Designing a minibinder for the THUMP domain of ribosomal RNA large subunit methyltransferase K/L

The starting design is a 73-residue minibinder that lays one of its strands alongside a strand of its target, the THUMP domain of ribosomal RNA large subunit methyltransferase K/L from Alteromonas mediterranea. All structures and binding effects described here are computed, not measured.

Target sequence: DAYKLCLWSRLANRVIWVLASGKAGDAEALYNTAMGIDWQMQMDSRHTLSVQFIGTNFAIKNTQFGAVRVKDAIVDSFVEQGLPRPSVERKTPDISVYARLHRDNVILGIDL

Starting binder sequence: HHRRLLEEIVVNVRGRRLIFKIYLEDGEIVAEAREPNVPFDVKPLYEEEDTRIYEFSSGGRIRFLLEVKVRSQ

Predicted starting complex, target first:
Amino acid sequence: DAYKLCLWSRLANRVIWVLASGKAGDAEALYNTAMGIDWQMQMDSRHTLSVQFIGTNFAIKNTQFGAVRVKDAIVDSFVEQGLPRPSVERKTPDISVYARLHRDNVILGIDL
Amino acid sequence: HHRRLLEEIVVNVRGRRLIFKIYLEDGEIVAEAREPNVPFDVKPLYEEEDTRIYEFSSGGRIRFLLEVKVRSQ
Repeated sequence: DAYKLCLWSRLANRVIWVLASGKAGDAEALYNTAMGIDWQMQMDSRHTLSVQFIGTNFAIKNTQFGAVRVKDAIVDSFVEQGLPRPSVERKTPDISVYARLHRDNVILGIDL
Repeated sequence: HHRRLLEEIVVNVRGRRLIFKIYLEDGEIVAEAREPNVPFDVKPLYEEEDTRIYEFSSGGRIRFLLEVKVRSQ
């Protein structure tokens, strides 16, 4: 493809496989939206994960807090099923979880 | 009124081949996505600074986001 051979800057930053979208007006709503995903269909306990959280709102005031809440939901979904907890790996995770918050809604997916 | 292909991205995920194409059409960035035999519906969601977010869907069950850098001039 001619455009792939040019010295053209990459325009596409990310491709996200969307798993769910829902309410995230506060930390509890965010957690519940993330808990609604069947994480065992996406990964198993041997996989490592990371969470990138983009955006803030009135109640979720920094992205690190948002990322931790999503990570908690994923871990809790495994514990709830009686499964070992998956580990967090920031540099080379097996699964890169992506959360994008806009106002009181979040889109949750896997960064491809 | 011709489209100019700027970038094509092929992603193989979970046994699916996804083809994303970004065009320049009439001075605007336009994005499309498809599997080999099925085009996706496209919905631009919003834009932040130099990045536009598109949602692509098929059959109401398969959804992807694409983040596209759109230059301001």

In the binder's sixth strand, R63, L65, E67 and K69 make backbone hydrogen bonds along the target stretch from L11 to V18. Binder L6, E7, I9 and I22 gather around the target loop at L11 and A12, while binder V13 and F64 rest against target W17 and L112. Binder E48 and E67 form salt bridges with target R100, and binder Y46 lies against target R100 and H102.

Each variant makes replacements in the incumbent, the best binder so far, and is compared with it.

1. What does Y46F+R63K do to the starting design? Prediction: The pair is computed to be favorable, and this variant becomes the incumbent. Binder F46 lies against target R100 and H102 as the tyrosine did, and binder E48 gains a hydrogen bond to H102. Binder K63 keeps the backbone bond and packing with target V18, though the arginine's hydrogen bond to target S21 is gone. Removing the tyrosine hydroxyl may help E48 approach the histidine, but this variant alone cannot divide the credit.

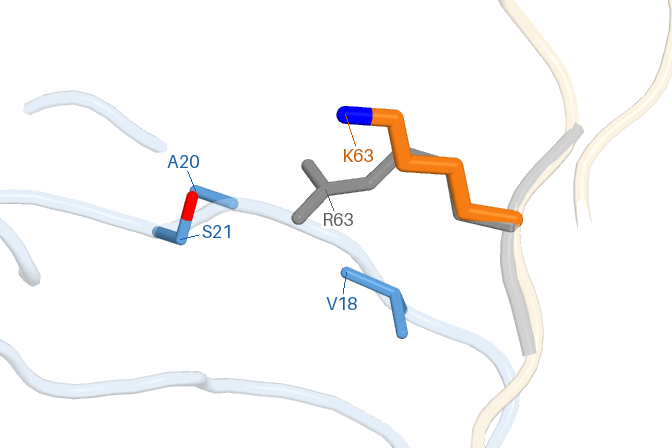
Binder replacement R63K is shown near target V18, A20 and S21, with the old side chain in gray, the new one in orange and target residues in blue. These views use one predicted model apiece and draw its polar contacts as dashes; the text goes by what most predictions agree on, which may be fewer bonds.

2. How does F64Y+L66F fare in the sixth strand? Prediction: It is computed to be unfavorable. Binder Y64 still meets target W17 and L112. Where binder L66 only grazed target A12, R14 and V15, F66 presses against target W8 and V15. The binder shifts, gaining other contacts with those residues, while its L6 and E7 lose packing and a hydrogen bond, respectively, with target L11. The added bulk may push the binder off a better seat.

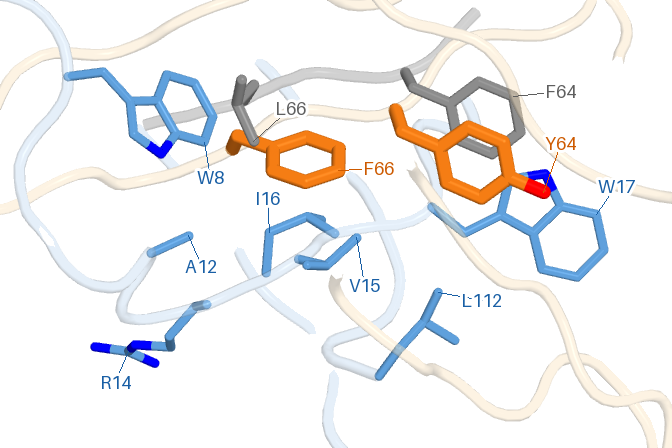
Binder replacements F64Y+L66F are shown with target residues including W8, V15, W17 and L112.

3. What follows from R16V+F46H? Prediction: This variant is computed to be strongly unfavorable. Binder R16 lay against target W17, whereas the short valine finds no lasting contact. Binder H46 only brushes target R100 and H102, and binder E48 loses its hydrogen bond to H102. A smaller, more polar ring probably covers this patch less well than phenylalanine, although either replacement could carry the cost.

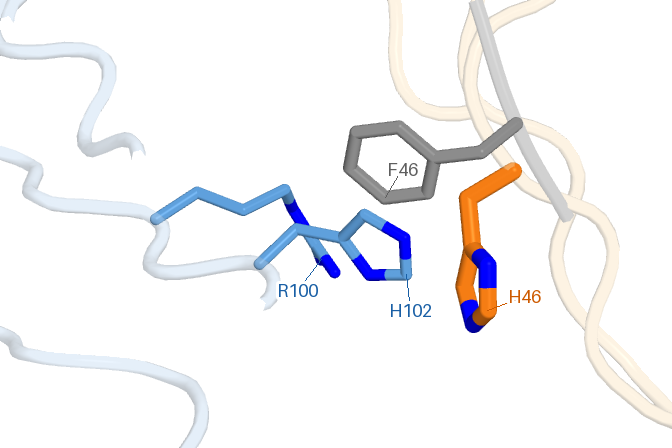
Binder replacement F46H is shown beside target R100 and H102.

4. How does the design respond to E7D+L65I? Prediction: The effect is computed to be strongly unfavorable. In the incumbent, binder E7 packs against target R10 and forms a salt bridge with it. Aspartate, one carbon shorter, gives up these contacts but still bonds to the backbone of target L11 and A12. Binder I65 retains the leucine's contacts with target I16, V18 and I107, while binder R16 leaves target W17. The lost salt bridge is a plausible contributor.

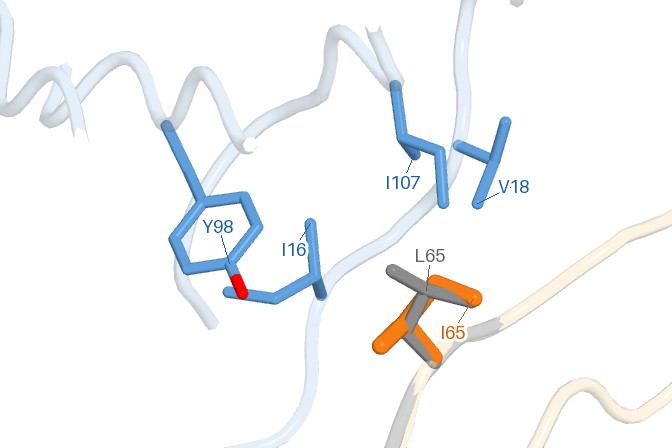
Binder replacement L65I is shown among target I16, V18, Y98 and I107.

5. What about E7D+S58D, in the first and fifth strands? Prediction: Together they are computed to be unfavorable. Binder D7 turns to target S9 and keeps a backbone partner in target A12, but lets go of target R10 and L11. Binder R16 again parts from target W17. Binder position 58 has no stable target contact as serine or aspartate, so the shortened acid is the more visible suspect.

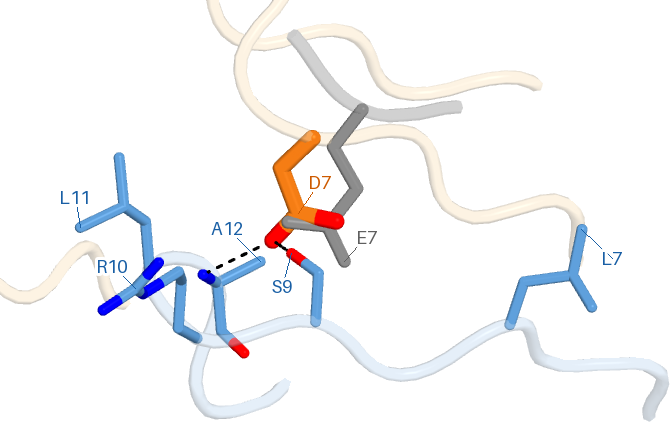
Binder replacement E7D is shown with target L7, S9, R10, L11 and A12.

6. What happens with L45V+F46Y in the fourth strand? Prediction: The combination is computed to be unfavorable. Binder L45 skimmed target I107, and valine no longer does. The restored tyrosine makes only glancing contact with target R100 and H102. Binder E48 loses its hydrogen bond to target H102, and binder E67 its packing against target Y98, suggesting that this whole patch loosens.

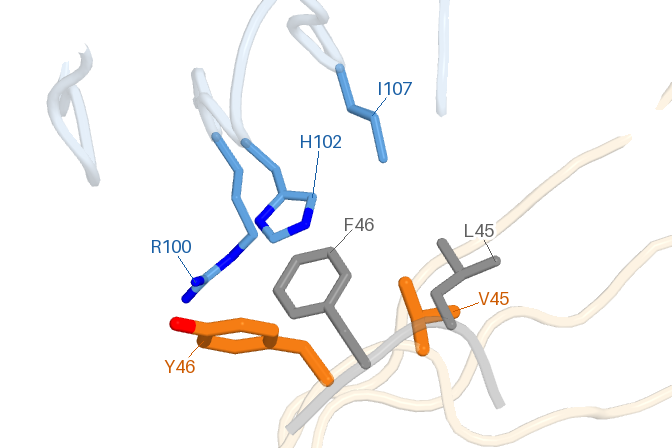
Binder replacements L45V+F46Y are shown near target R100, H102 and I107.

7. Where does R52H+K63V leave the design? Prediction: The change is computed to be unfavorable. Binder position 52 has no lasting target contact before or after. Binder V63 keeps the backbone bond to target V18 but stops packing against it, a role that binder I62 picks up. Farther off, binder E48 loses its bonds to target R100 and H102, and binder R16 leaves target W17. Keeping the strands paired seems insufficient when side-chain contacts fall away.

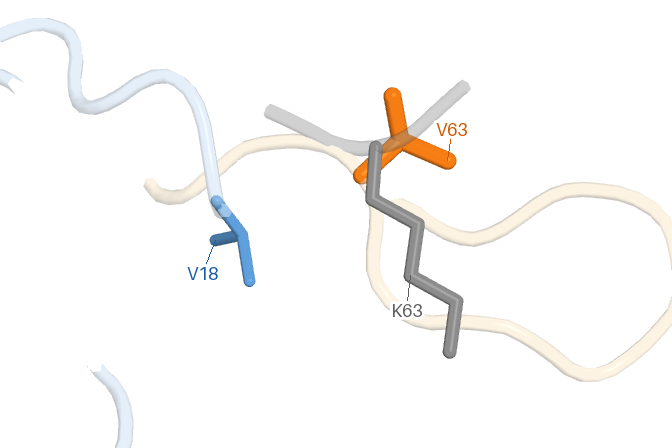
Binder replacement K63V is shown next to target V18.

8. What is the effect of E28R+F46Y? Prediction: It is computed to be unfavorable. Neither residue at binder position 28, in the third strand, engages the target. Binder Y46 still rests against target R100 and H102, but the hydrogen bond from binder E48 to H102 disappears. This fits a preference for phenylalanine at position 46, although the charge reversal could also contribute.

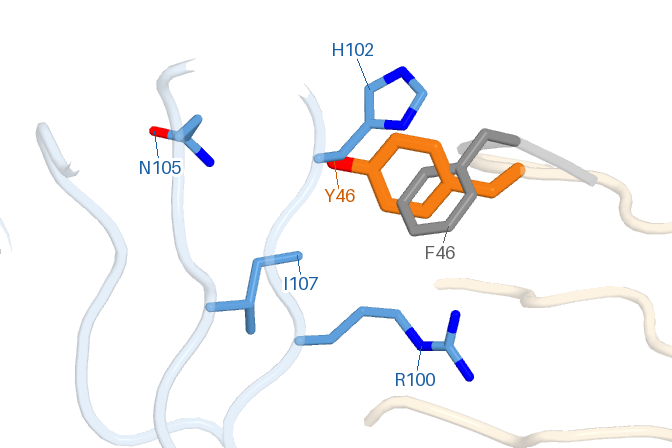
Binder replacement F46Y is shown with target R100, H102, N105 and I107.

9. How does E7D+N12E play out in the first strand? Prediction: The pair is computed to be strongly unfavorable. Binder D7 holds the backbone of target A12 but loses the glutamate's contacts with target R10 and L11. Binder position 12 has no steady partner in either form, and binder E67 gains a hydrogen bond to target N13. Reduced reach at position 7 may matter, but the contacts do not explain why the penalty is so large.

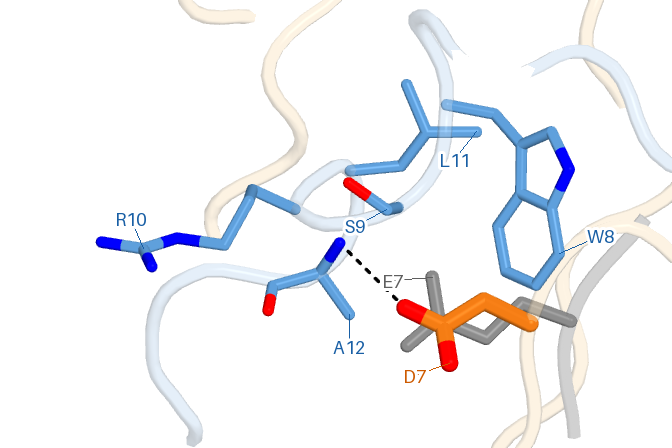
Binder replacement E7D is shown beside target W8, S9, R10, L11 and A12.

10. What comes of E67V+V68F in the sixth strand? Prediction: These replacements are computed to be strongly unfavorable. Binder E67 formed salt bridges with target R14 and R100 and a hydrogen bond with target Y98. Valine can supply none of these, and the backbone bond to target N13 also goes. Binder F68 packs against target L11 and N13, where V68 only grazed L11 and A12, but the binder shifts and its E7 releases the backbone of that loop. Removing an acid from between arginines is probably costly, and the larger ring may add to the disruption.

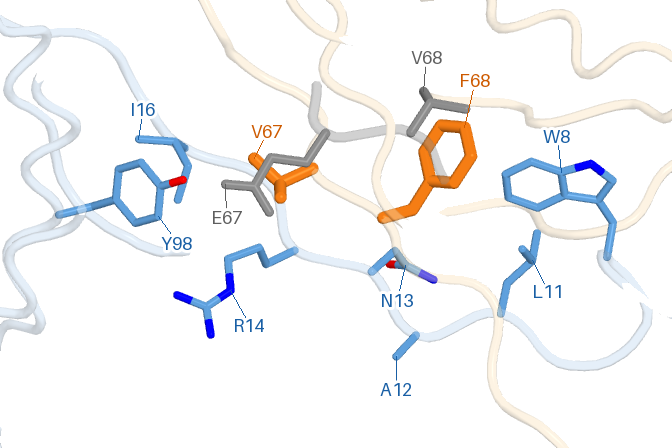
Binder replacements E67V+V68F are shown with target residues including L11, N13, R14 and Y98.

11. How does R14Y+F46Y compare with the incumbent? Prediction: The result is computed to be strongly unfavorable. Binder R14, in a loop, lay against target W17 and hydrogen-bonded to Q42 in a target helix. Tyrosine keeps the packing but not the bond. Binder Y46 retains its contacts with target R100 and H102, this time without costing binder E48 its hydrogen bond. Since the other F46Y variants suffer less, losing the loop arginine probably adds to the penalty.

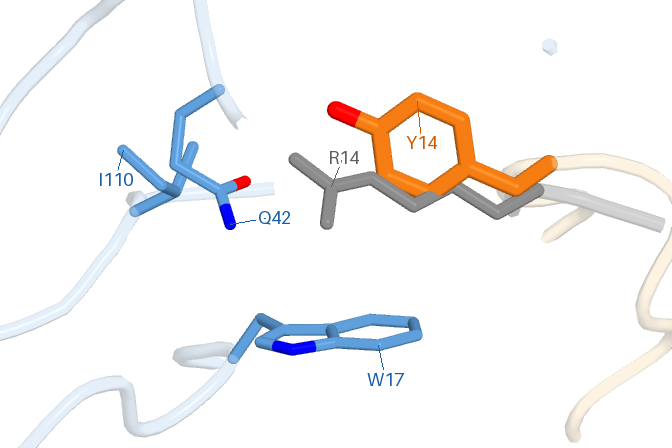
Binder replacement R14Y is shown near target W17, Q42 and I110.

12. What does L65I+V68F bring? Prediction: This variant is computed to be strongly unfavorable. Binder I65 stays with target I16 and V18 but no longer reaches target I107. Binder F68 presses on target L11 and A12 more fully than valine did, while binder E7 loses its bond to L11 and binder I9 its contact with A12. Binder R14 also leaves target W17. Although binder I62 and L66 gain packing, the ring may crowd the first strand away from the target loop.

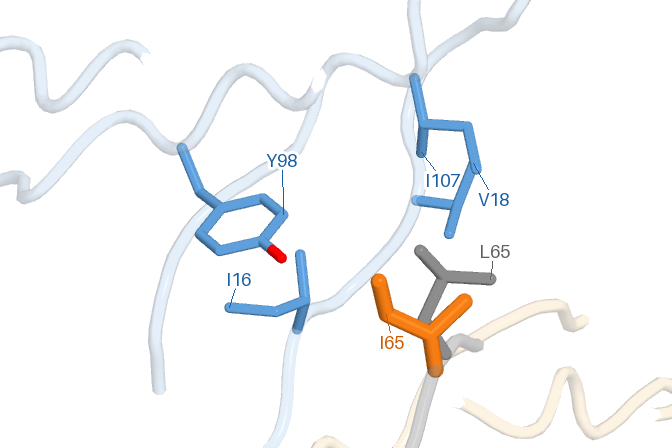
Binder replacement L65I is shown with target I16, V18, Y98 and I107.

13. What happens with I9V+P36E? Prediction: The pair is computed to be favorable, and the variant becomes the incumbent, carrying Y46F+R63K with it. Binder V9 touches target A12 more lightly than isoleucine did, and binder loop position 36 has no stable target contact either way. Elsewhere, binder V11 gains packing against target V15, and binder E48 against target H102. The smaller side chain or the altered loop may let the strands settle more closely, but their effects cannot be separated.

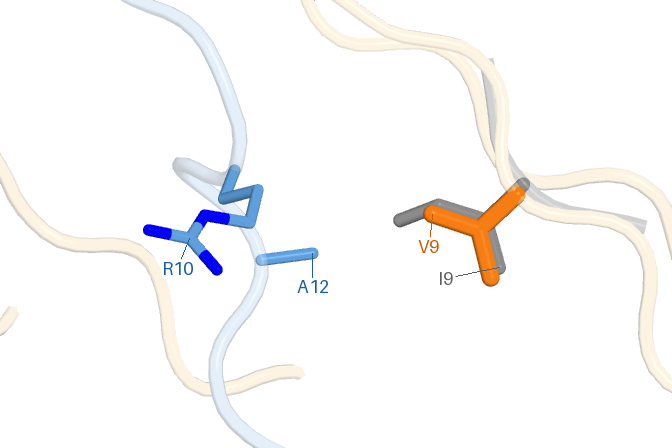
Binder replacement I9V is shown beside target R10 and A12.

14. How does L45V+E48H fare in the fourth strand? Prediction: It is computed to be unfavorable. Binder V45 gives up a faint contact with target I107. Binder H48 loses the glutamate's salt bridge to target R100, along with its hydrogen bond and packing with target H102. Binder F46 also comes away from those residues, and binder V11 from target V15. The acid may both complement the arginine's charge and help hold the nearby ring in place.

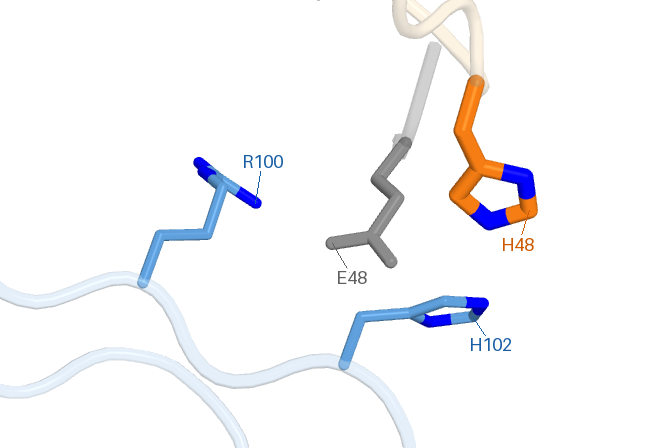
Binder replacement E48H is shown with target R100 and H102.

15. What do the charge reversals E28R+E47R do? Prediction: They are computed to be unfavorable. Neither binder position holds the target before or after. Binder E48 stops packing against target H102, and binder K69 trades packing on target L11 for N13. Added positive charge may suit this arginine-rich target surface poorly, but direct contacts offer no clear explanation.

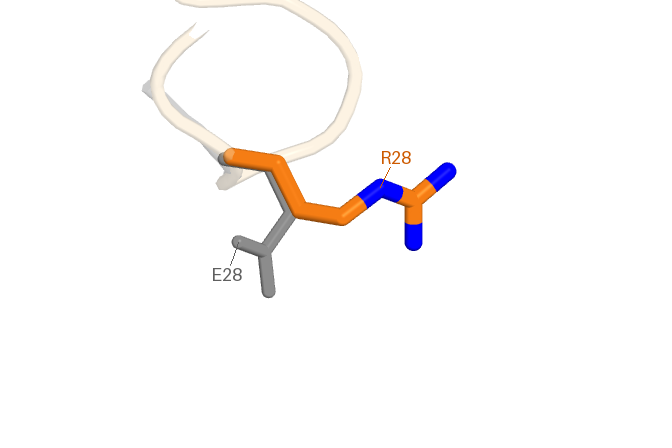
Binder replacement E28R is shown, with no target residue near enough to be drawn.

16. What does E7D+L65I do in an incumbent carrying I9V+P36E? Prediction: The pair is computed to be roughly neutral, and the incumbent stays. Binder D7 keeps the bonds to the backbone of target L11 and A12, losing only the packing against target R10. Binder I65 preserves the leucine's contacts. In this incumbent, E7 has no salt bridge with R10 to lose, which may be why the same pair costs so much more in variant 4.

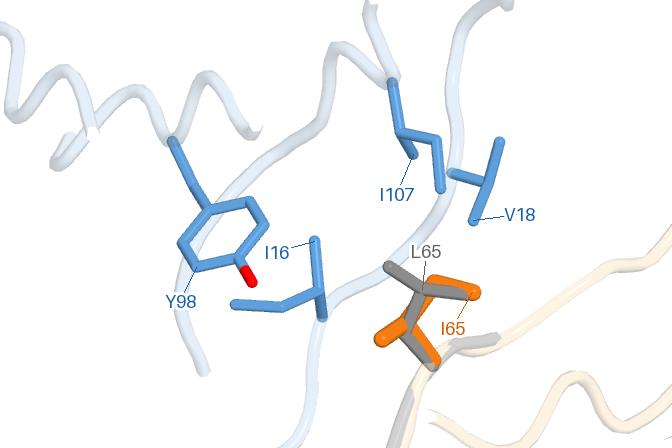
Binder replacement L65I is shown near target I16, V18, Y98 and I107.

The best design overall is variant 13, which carries I9V+P36E+Y46F+R63K. Relative to the start, these replacements together are computed to be strongly favorable, and the interface is predicted with confidence.

Final binder sequence: HHRRLLEEVVVNVRGRRLIFKIYLEDGEIVAEAREENVPFDVKPLFEEEDTRIYEFSSGGRIKFLLEVKVRSQ

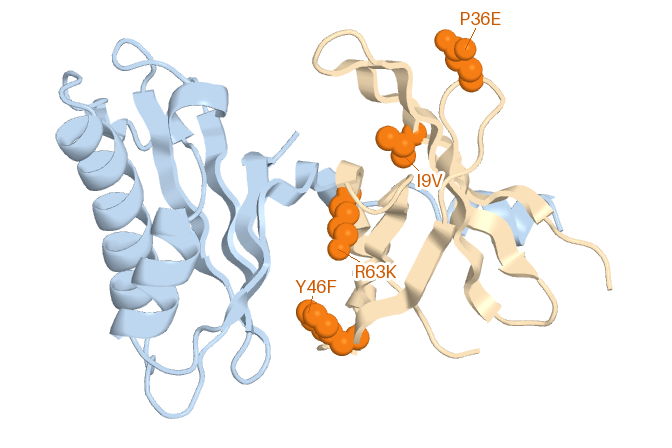
The whole final complex is shown with the target in pale blue, the binder in pale orange and the side chains of I9V+P36E+Y46F+R63K as orange spheres.

The predictions favor a binder whose sixth strand pairs with the target backbone from L11 to V18, supported by hydrophobic side chains. Binder L65 covers target I16, V18 and I107, and the long side chain of binder K63 lies against V18. Binder V11, V13, F20 and F64 cover target V15, W17 and L112. Near target L11 and A12, modest side chains such as binder V9 and V68 appear sufficient.

Around this core, the predictions favor glutamates at binder positions 48 and 67, facing the patch formed by target R14, Y98, R100 and H102, with phenylalanine at position 46 alongside. They also favor keeping binder arginines 14 and 16 against target W17, the former reaching target Q42. Glutamate is the safer choice at binder position 7, where it bonds to the target loop and can reach target R10, though aspartate is tolerated in one setting.

The changes to avoid, by these predictions, are aromatic bulk at binder positions 66 and 68, tyrosine or histidine at 46, loss of the interface acids or arginines, and acid-to-arginine swaps at 28 and 47. Because every replacement is tested with a partner, each of these preferences is an inference, and it may change with the surrounding sequence.